The target was an HNH endonuclease from Bacteroidota, possibly a single domain of the full protein. Its site spanned helices, strands and loops, with hydrophobic patches, charged side chains and a cluster of histidines. The binder was a nanobody, and both chains are numbered sequentially, without an antibody numbering scheme.

Target sequence: MDKEDSYRKLLFDKRWLEKKARIIQRDNCQCKICGSNWHLVVHHKQYHVHKNSGKKFLPWEYDDKYLVTLCESCHKKGHDLYDIPVKFI

Starting nanobody: QVQLVESGGGLVQAGGSLRLSCAASGFTVSRYNMHWYRQAPGKEREWVAAIIGRRGTTHYADSVKGRFTISRDNAKNTVYLQMNSLKPEDTAVYYCNVDIITYDDFILDYWGQGTQVTVSA

The predicted pose of the binder on its target:
Amino acid sequence: MDKEDSYRKLLFDKRWLEKKARIIQRDNCQCKICGSNWHLVVHHKQYHVHKNSGKKFLPWEYDDKYLVTLCESCHKKGHDLYDIPVKFI
Amino acid sequence: QVQLVESGGGLVQAGGSLRLSCAASGFTVSRYNMHWYRQAPGKEREWVAAIIGRRGTTHYADSVKGRFTISRDNAKNTVYLQMNSLKPEDTAVYYCNVDIITYDDFILDYWGQGTQVTVSA
Repeated sequence: MDKEDSYRKLLFDKRWLEKKARIIQRDNCQCKICGSNWHLVVHHKQYHVHKNSGKKFLPWEYDDKYLVTLCESCHKKGHDLYDIPVKFI
Repeated sequence: QVQLVESGGGLVQAGGSLRLSCAASGFTVSRYNMHWYRQAPGKEREWVAAIIGRRGTTHYADSVKGRFTISRDNAKNTVYLQMNSLKPEDTAVYYCNVDIITYDDFILDYWGQGTQVTVSA
């Protein structure tokens, strides 16, 4: 499976779609930084890697506390200013 | 297009040293998380070291701490693995890997072709 197919599979996986909807609902369909309801995305506050195998966690495998709703603008600004922490577990 | 090319592998006696290189193209190494992995014959691929994000914070598997050093040269867009005090157990194909973060905040990782390291007794 090439990278485009792998990305598309993750993007449309039912588990991710359900997790994303739950997080957006939890966050009142608003960006948690600026309150915008325009072009919302769900942001992972940390990335997790399995220490022994080196496998990266799938998007839906994170507890809800590691996920937050942001608008595209705040999401981009955050990535420009900060590195997302990586935890080896 | 993302591309990773490892080099620097070879045959070395136990106790010796090698430096592996991973030349990257299609992205800037200082922006992303870079890893080294290795796979010995008949074993699962295992993680070795990482250099994380713009700060370049380094992490190591317990089996290599104190012997291996990951580093990068941002001007050459290249990541290195300095391997000292090599043991026969370090014999493996070593792979360079990058975590590319998509617009939707997913990780897509890319792999090089690998470079063989063989440590003789």

Every structure and every effect on binding described here was computed, not measured. At the start, the nanobody's CDR3 reached the target's histidines and the helical surface around Tyr7, while CDR2 lay against Asp83, Val86 and Phe88.

The first trial combined I52R in CDR2 with D109E in CDR3, and was predicted to be severely damaging. The binder's Ile52 had rested on the target's Val86, and Asp109 had formed salt bridges with Lys3 and Lys56. The variant could not be placed reliably on the target. A charge against valine or an overlong acid might have been responsible, and the starting design stayed the running best.

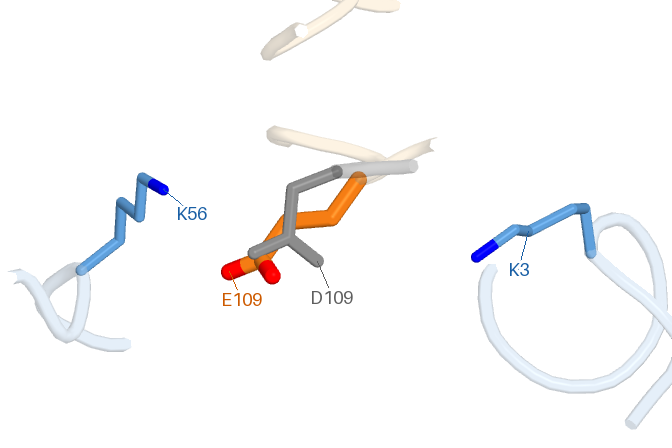
D109E beside the target's Lys3 and Lys56, with the old side chain gray, the new one orange and target residues blue. Here and below, any dashes link polar atoms that lie close in one sampled model; the description keeps to bonds found in a majority of the models.

Trial 2 paired R54N with I107F, and computed binding went down sharply. The binder's Arg54 had made a salt bridge with the target's Asp83, while Ile107 had lain against Tyr47 and Lys56. Asparagine cannot supply that charge, and phenylalanine needs more room, but without a dependable model neither could be singled out.

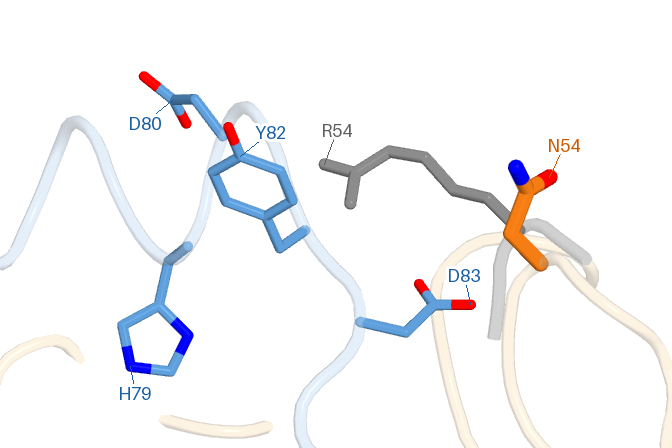
R54N with the target's His79, Asp80, Tyr82 and Asp83.

Trial 3 made two CDR3 mutations, F106L and I107Q, which together were predicted to strengthen binding. Leucine kept phenylalanine's contacts in the target's hydrophobic patch of Tyr7, Leu10, Leu11, Trp16 and Pro59. Glutamine stayed against Tyr47 but left Lys56. Nearby, the binder's Asp105 gained a hydrogen bond to the target's His44 and lost one to Tyr47, and Asp109 lost its salt bridge with Lys3. Neither mutation could take sole credit, and both entered the running best.

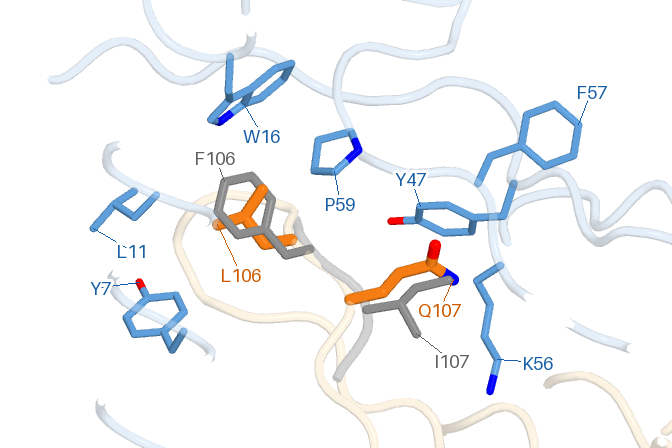
F106L and I107Q among the target's Tyr7, Leu11, Trp16, Tyr47, Lys56 and Pro59.

Trial 4, D105S, was computed to be unfavorable. The binder's aspartate had hydrogen-bonded to the target's His43, His44, His75 and His79. Of these, serine kept only His75, adding a bond to the backbone of Val42. A small neutral hydroxyl apparently could not replace a carboxylate among the histidines.

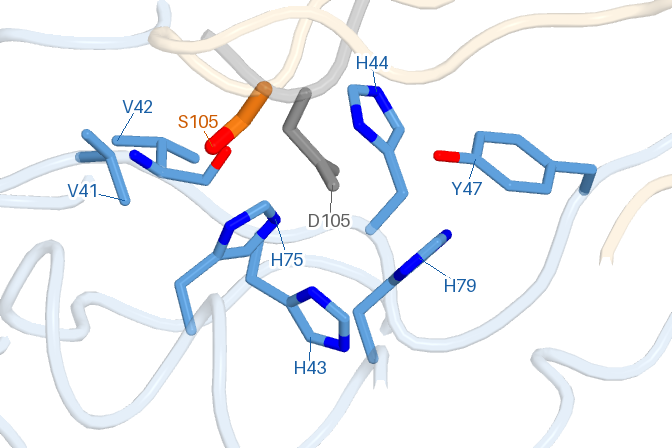
D105S with the target's Val42, His43, His44, His75 and His79.

With D105K and D109F in trial 5, computed binding fell steeply. Lysine reversed the charge facing the target's histidines, and phenylalanine removed the acid that had paired with Lys56. No trustworthy arrangement of the complex emerged, so either loss, or both, could have mattered.

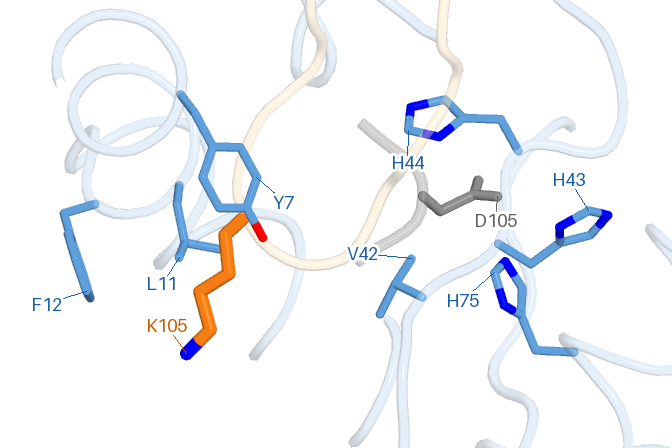
D105K, laid onto the earlier design's pose, near the target's Val42, His43, His44 and His75.

Trial 6 introduced L108D, which was predicted to weaken binding. The binder's leucine had packed against the target's Lys3 and Tyr7. Aspartate still touched Tyr7 and gained a salt bridge with Lys3, while the binder's His35 lost contact with Lys56. The new charge pair probably did not repay the loss of a hydrophobic side chain.

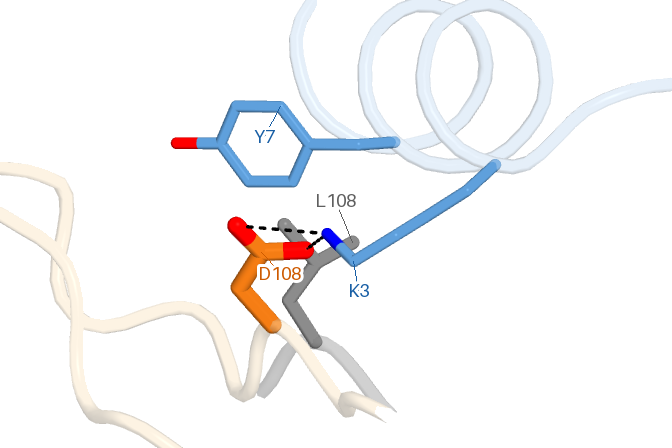
L108D beside the target's Lys3 and Tyr7.

In trial 7, the CDR1 mutation H35W was computed to be highly favorable. Histidine had touched only the target's Lys56, whereas tryptophan also reached Val49, Val86 and Phe88. The binder's framework residue Trp47 gained contact with Asn52 and hydrogen bonds to the backbone of Lys51 and Ser53. The larger ring likely filled a hydrophobic gap and helped seat that target loop. Trp35 joined the running best.

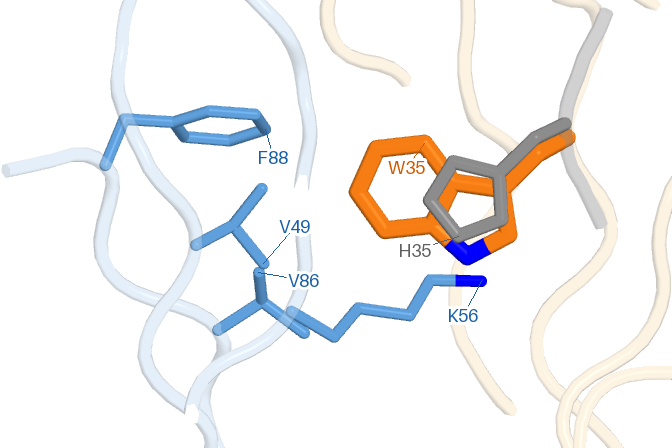
H35W among the target's Val49, Lys56, Val86 and Phe88.

Trial 8, L106Y, was predicted to be damaging. Tyrosine kept the target's Tyr7, Leu10 and Pro59 but lost Leu11 and Trp16. The binder's Asp104 also traded its hydrogen bond to Tyr7 for a salt bridge with Lys20. Since phenylalanine had reached the whole patch, the added hydroxyl was a likelier problem than the ring.

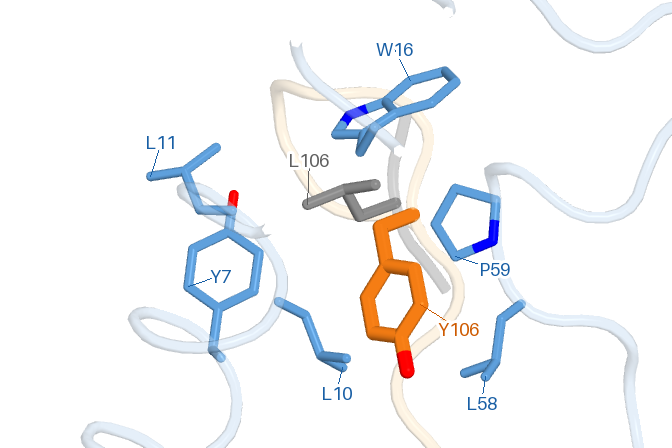
L106Y with the target's Tyr7, Leu10, Leu11, Trp16 and Pro59.

L108I, in trial 9, was predicted to be tolerated, with essentially no change. Isoleucine lay against the target's Lys3 and Tyr7 just as leucine had, suggesting that hydrophobic character mattered more here than branching. The running best kept leucine.

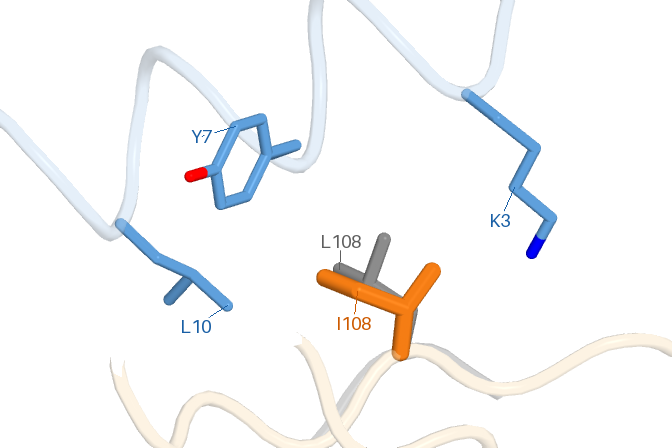
L108I near the target's Lys3, Tyr7 and Leu10.

Trial 10 tested D105Q, and computed binding went down. Glutamine leaned against the target's Val41 and Val42 and hydrogen-bonded to His75, but gave up His43, His44 and His79. As with serine, a neutral polar group seemed unable to sustain aspartate's network.

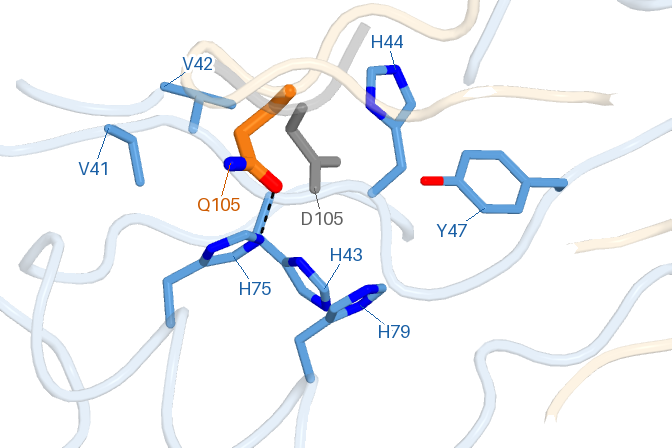
D105Q with the target's Val41, Val42, His43, His44, His75 and His79.

Trial 11 brought together L106V and L108I, a pair computed to be unfavorable. Ile108 preserved the contacts with the target's Lys3 and Tyr7, while Val106 no longer touched Leu11 or Trp16. Because L108I alone had been neutral, the cost probably came from valine being too short for the patch.

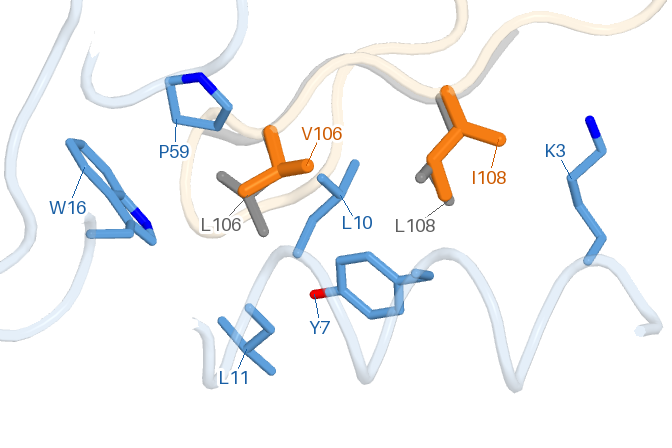
L106V and L108I with the target's Lys3, Tyr7, Leu10, Leu11, Trp16 and Pro59.

In trial 12, I101P with L108I was predicted to weaken binding. The binder's Ile101 had packed on the target's Tyr47, and proline touched His79 instead. Position 108 kept its partners, but contacts with Asn52, Asp80 and Lys56 slipped elsewhere. Proline was the likelier cause, perhaps by constraining CDR3 as well as abandoning Tyr47.

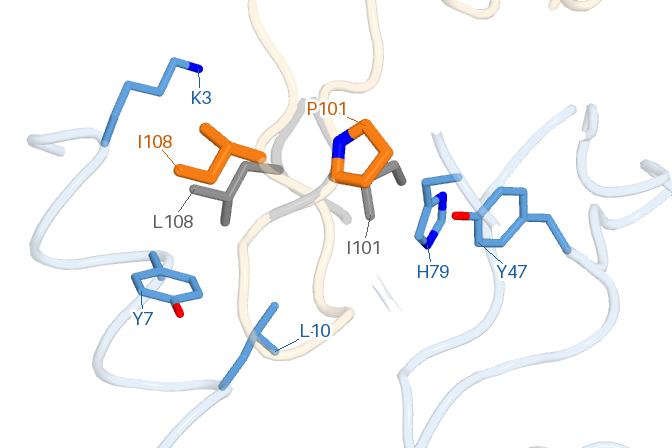
I101P and L108I with the target's Lys3, Tyr7, Tyr47 and His79.

Trial 13 changed CDR2 with G53V and R55N, and computed binding dropped. Valine rested on the target's Asp83, which glycine had only grazed, but Asn55 lost the backbone hydrogen bond that Arg55 had made to it. The binder's Trp35 also lost the target's Val86, and Trp47 lost Lys51 and Asn52. The loop may have shifted, though the two mutations could not be separated.

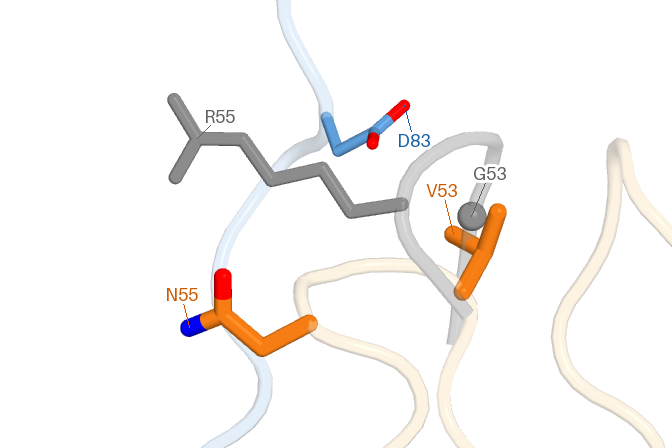
G53V and R55N beside the target's Asp83.

Trial 14, T102I in CDR3, was computed to be unfavorable. Both side chains touched the target's Tyr7, but with isoleucine the binder's Asp104 lost its hydrogen bond to Tyr7 and its contact with Leu11. Leu108 picked up the target's Ser6. The smaller, polar threonine may have kept Asp104 better positioned.

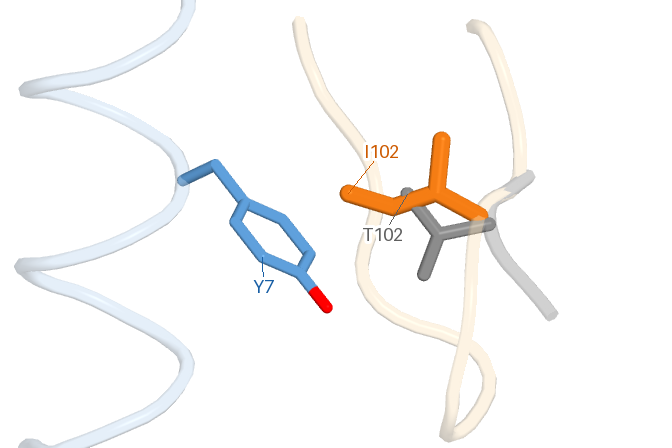
T102I against the target's Tyr7.

G53I and D105P, in trial 15, were predicted to weaken binding drastically. Isoleucine added bulk where glycine had skimmed the target's Asp83, and proline removed the carboxylate from the histidine cluster. The model gave no credible placement. Earlier losses at position 105 made proline a suspect, without clearing isoleucine.

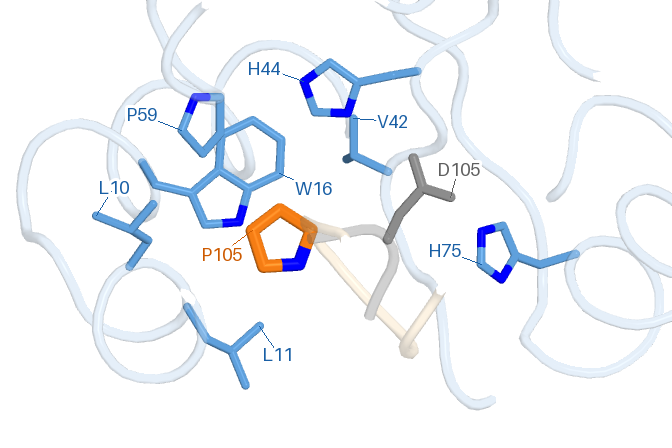
D105P near the target's Val42, His44 and His75.

Trial 16, G53Q, was predicted to be advantageous. Where glycine had hardly met the target, glutamine packed against Asp83 and hydrogen-bonded to the backbone of Ile84. The binder's Trp35 lost Val86 and Trp47 lost Asn52, but the new interactions apparently outweighed that. Glutamine offered a hydrogen-bonding tip that valine and isoleucine lacked, and it was carried forward.

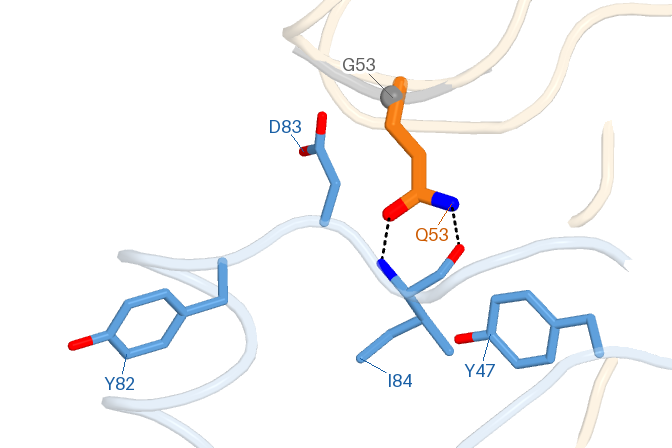
G53Q with the target's Tyr47, Tyr82, Asp83 and Ile84.

The best design overall therefore carried H35W, G53Q, F106L and I107Q. It was predicted to bind far better than the start, with a confidently modelled interface.

Final nanobody: QVQLVESGGGLVQAGGSLRLSCAASGFTVSRYNMWWYRQAPGKEREWVAAIIQRRGTTHYADSVKGRFTISRDNAKNTVYLQMNSLKPEDTAVYYCNVDIITYDDLQLDYWGQGTQVTVSA

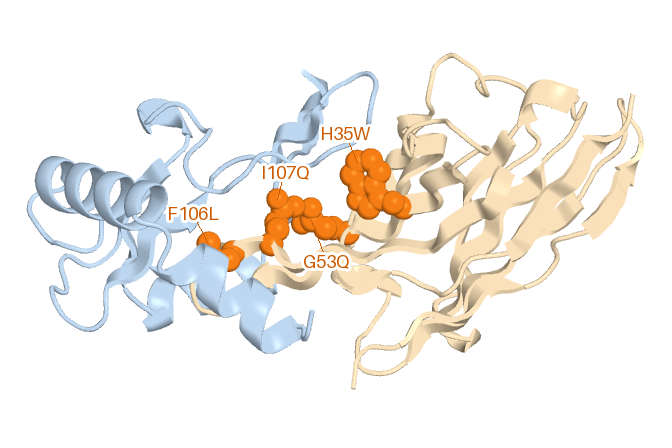
The whole final complex, with the target pale blue, the binder pale orange and side chains that differ from the start as orange spheres.

So what did this target want from a binder? The predictions favored aspartate at binder position 105 for the target's histidine cluster, and tryptophan at 35 against Val49, Lys56 and Phe88. They favored a hydrophobic side chain at 106 that reached Leu11 and Trp16, with leucine chosen alongside glutamine at 107. Position 108 suited leucine or isoleucine against Lys3 and Tyr7, and position 53 suited glutamine, reaching the backbone of Ile84.

The best model also kept the binder's Arg54 paired with the target's Asp83, its Asp99 and Asp109 paired with Lys56, and its Ile101 on Tyr47, although no single mutation tested those roles. The predictions argued against giving up the acid at 105, putting tyrosine or valine at 106, placing an acid at 108, or using proline at 101 or isoleucine at 102.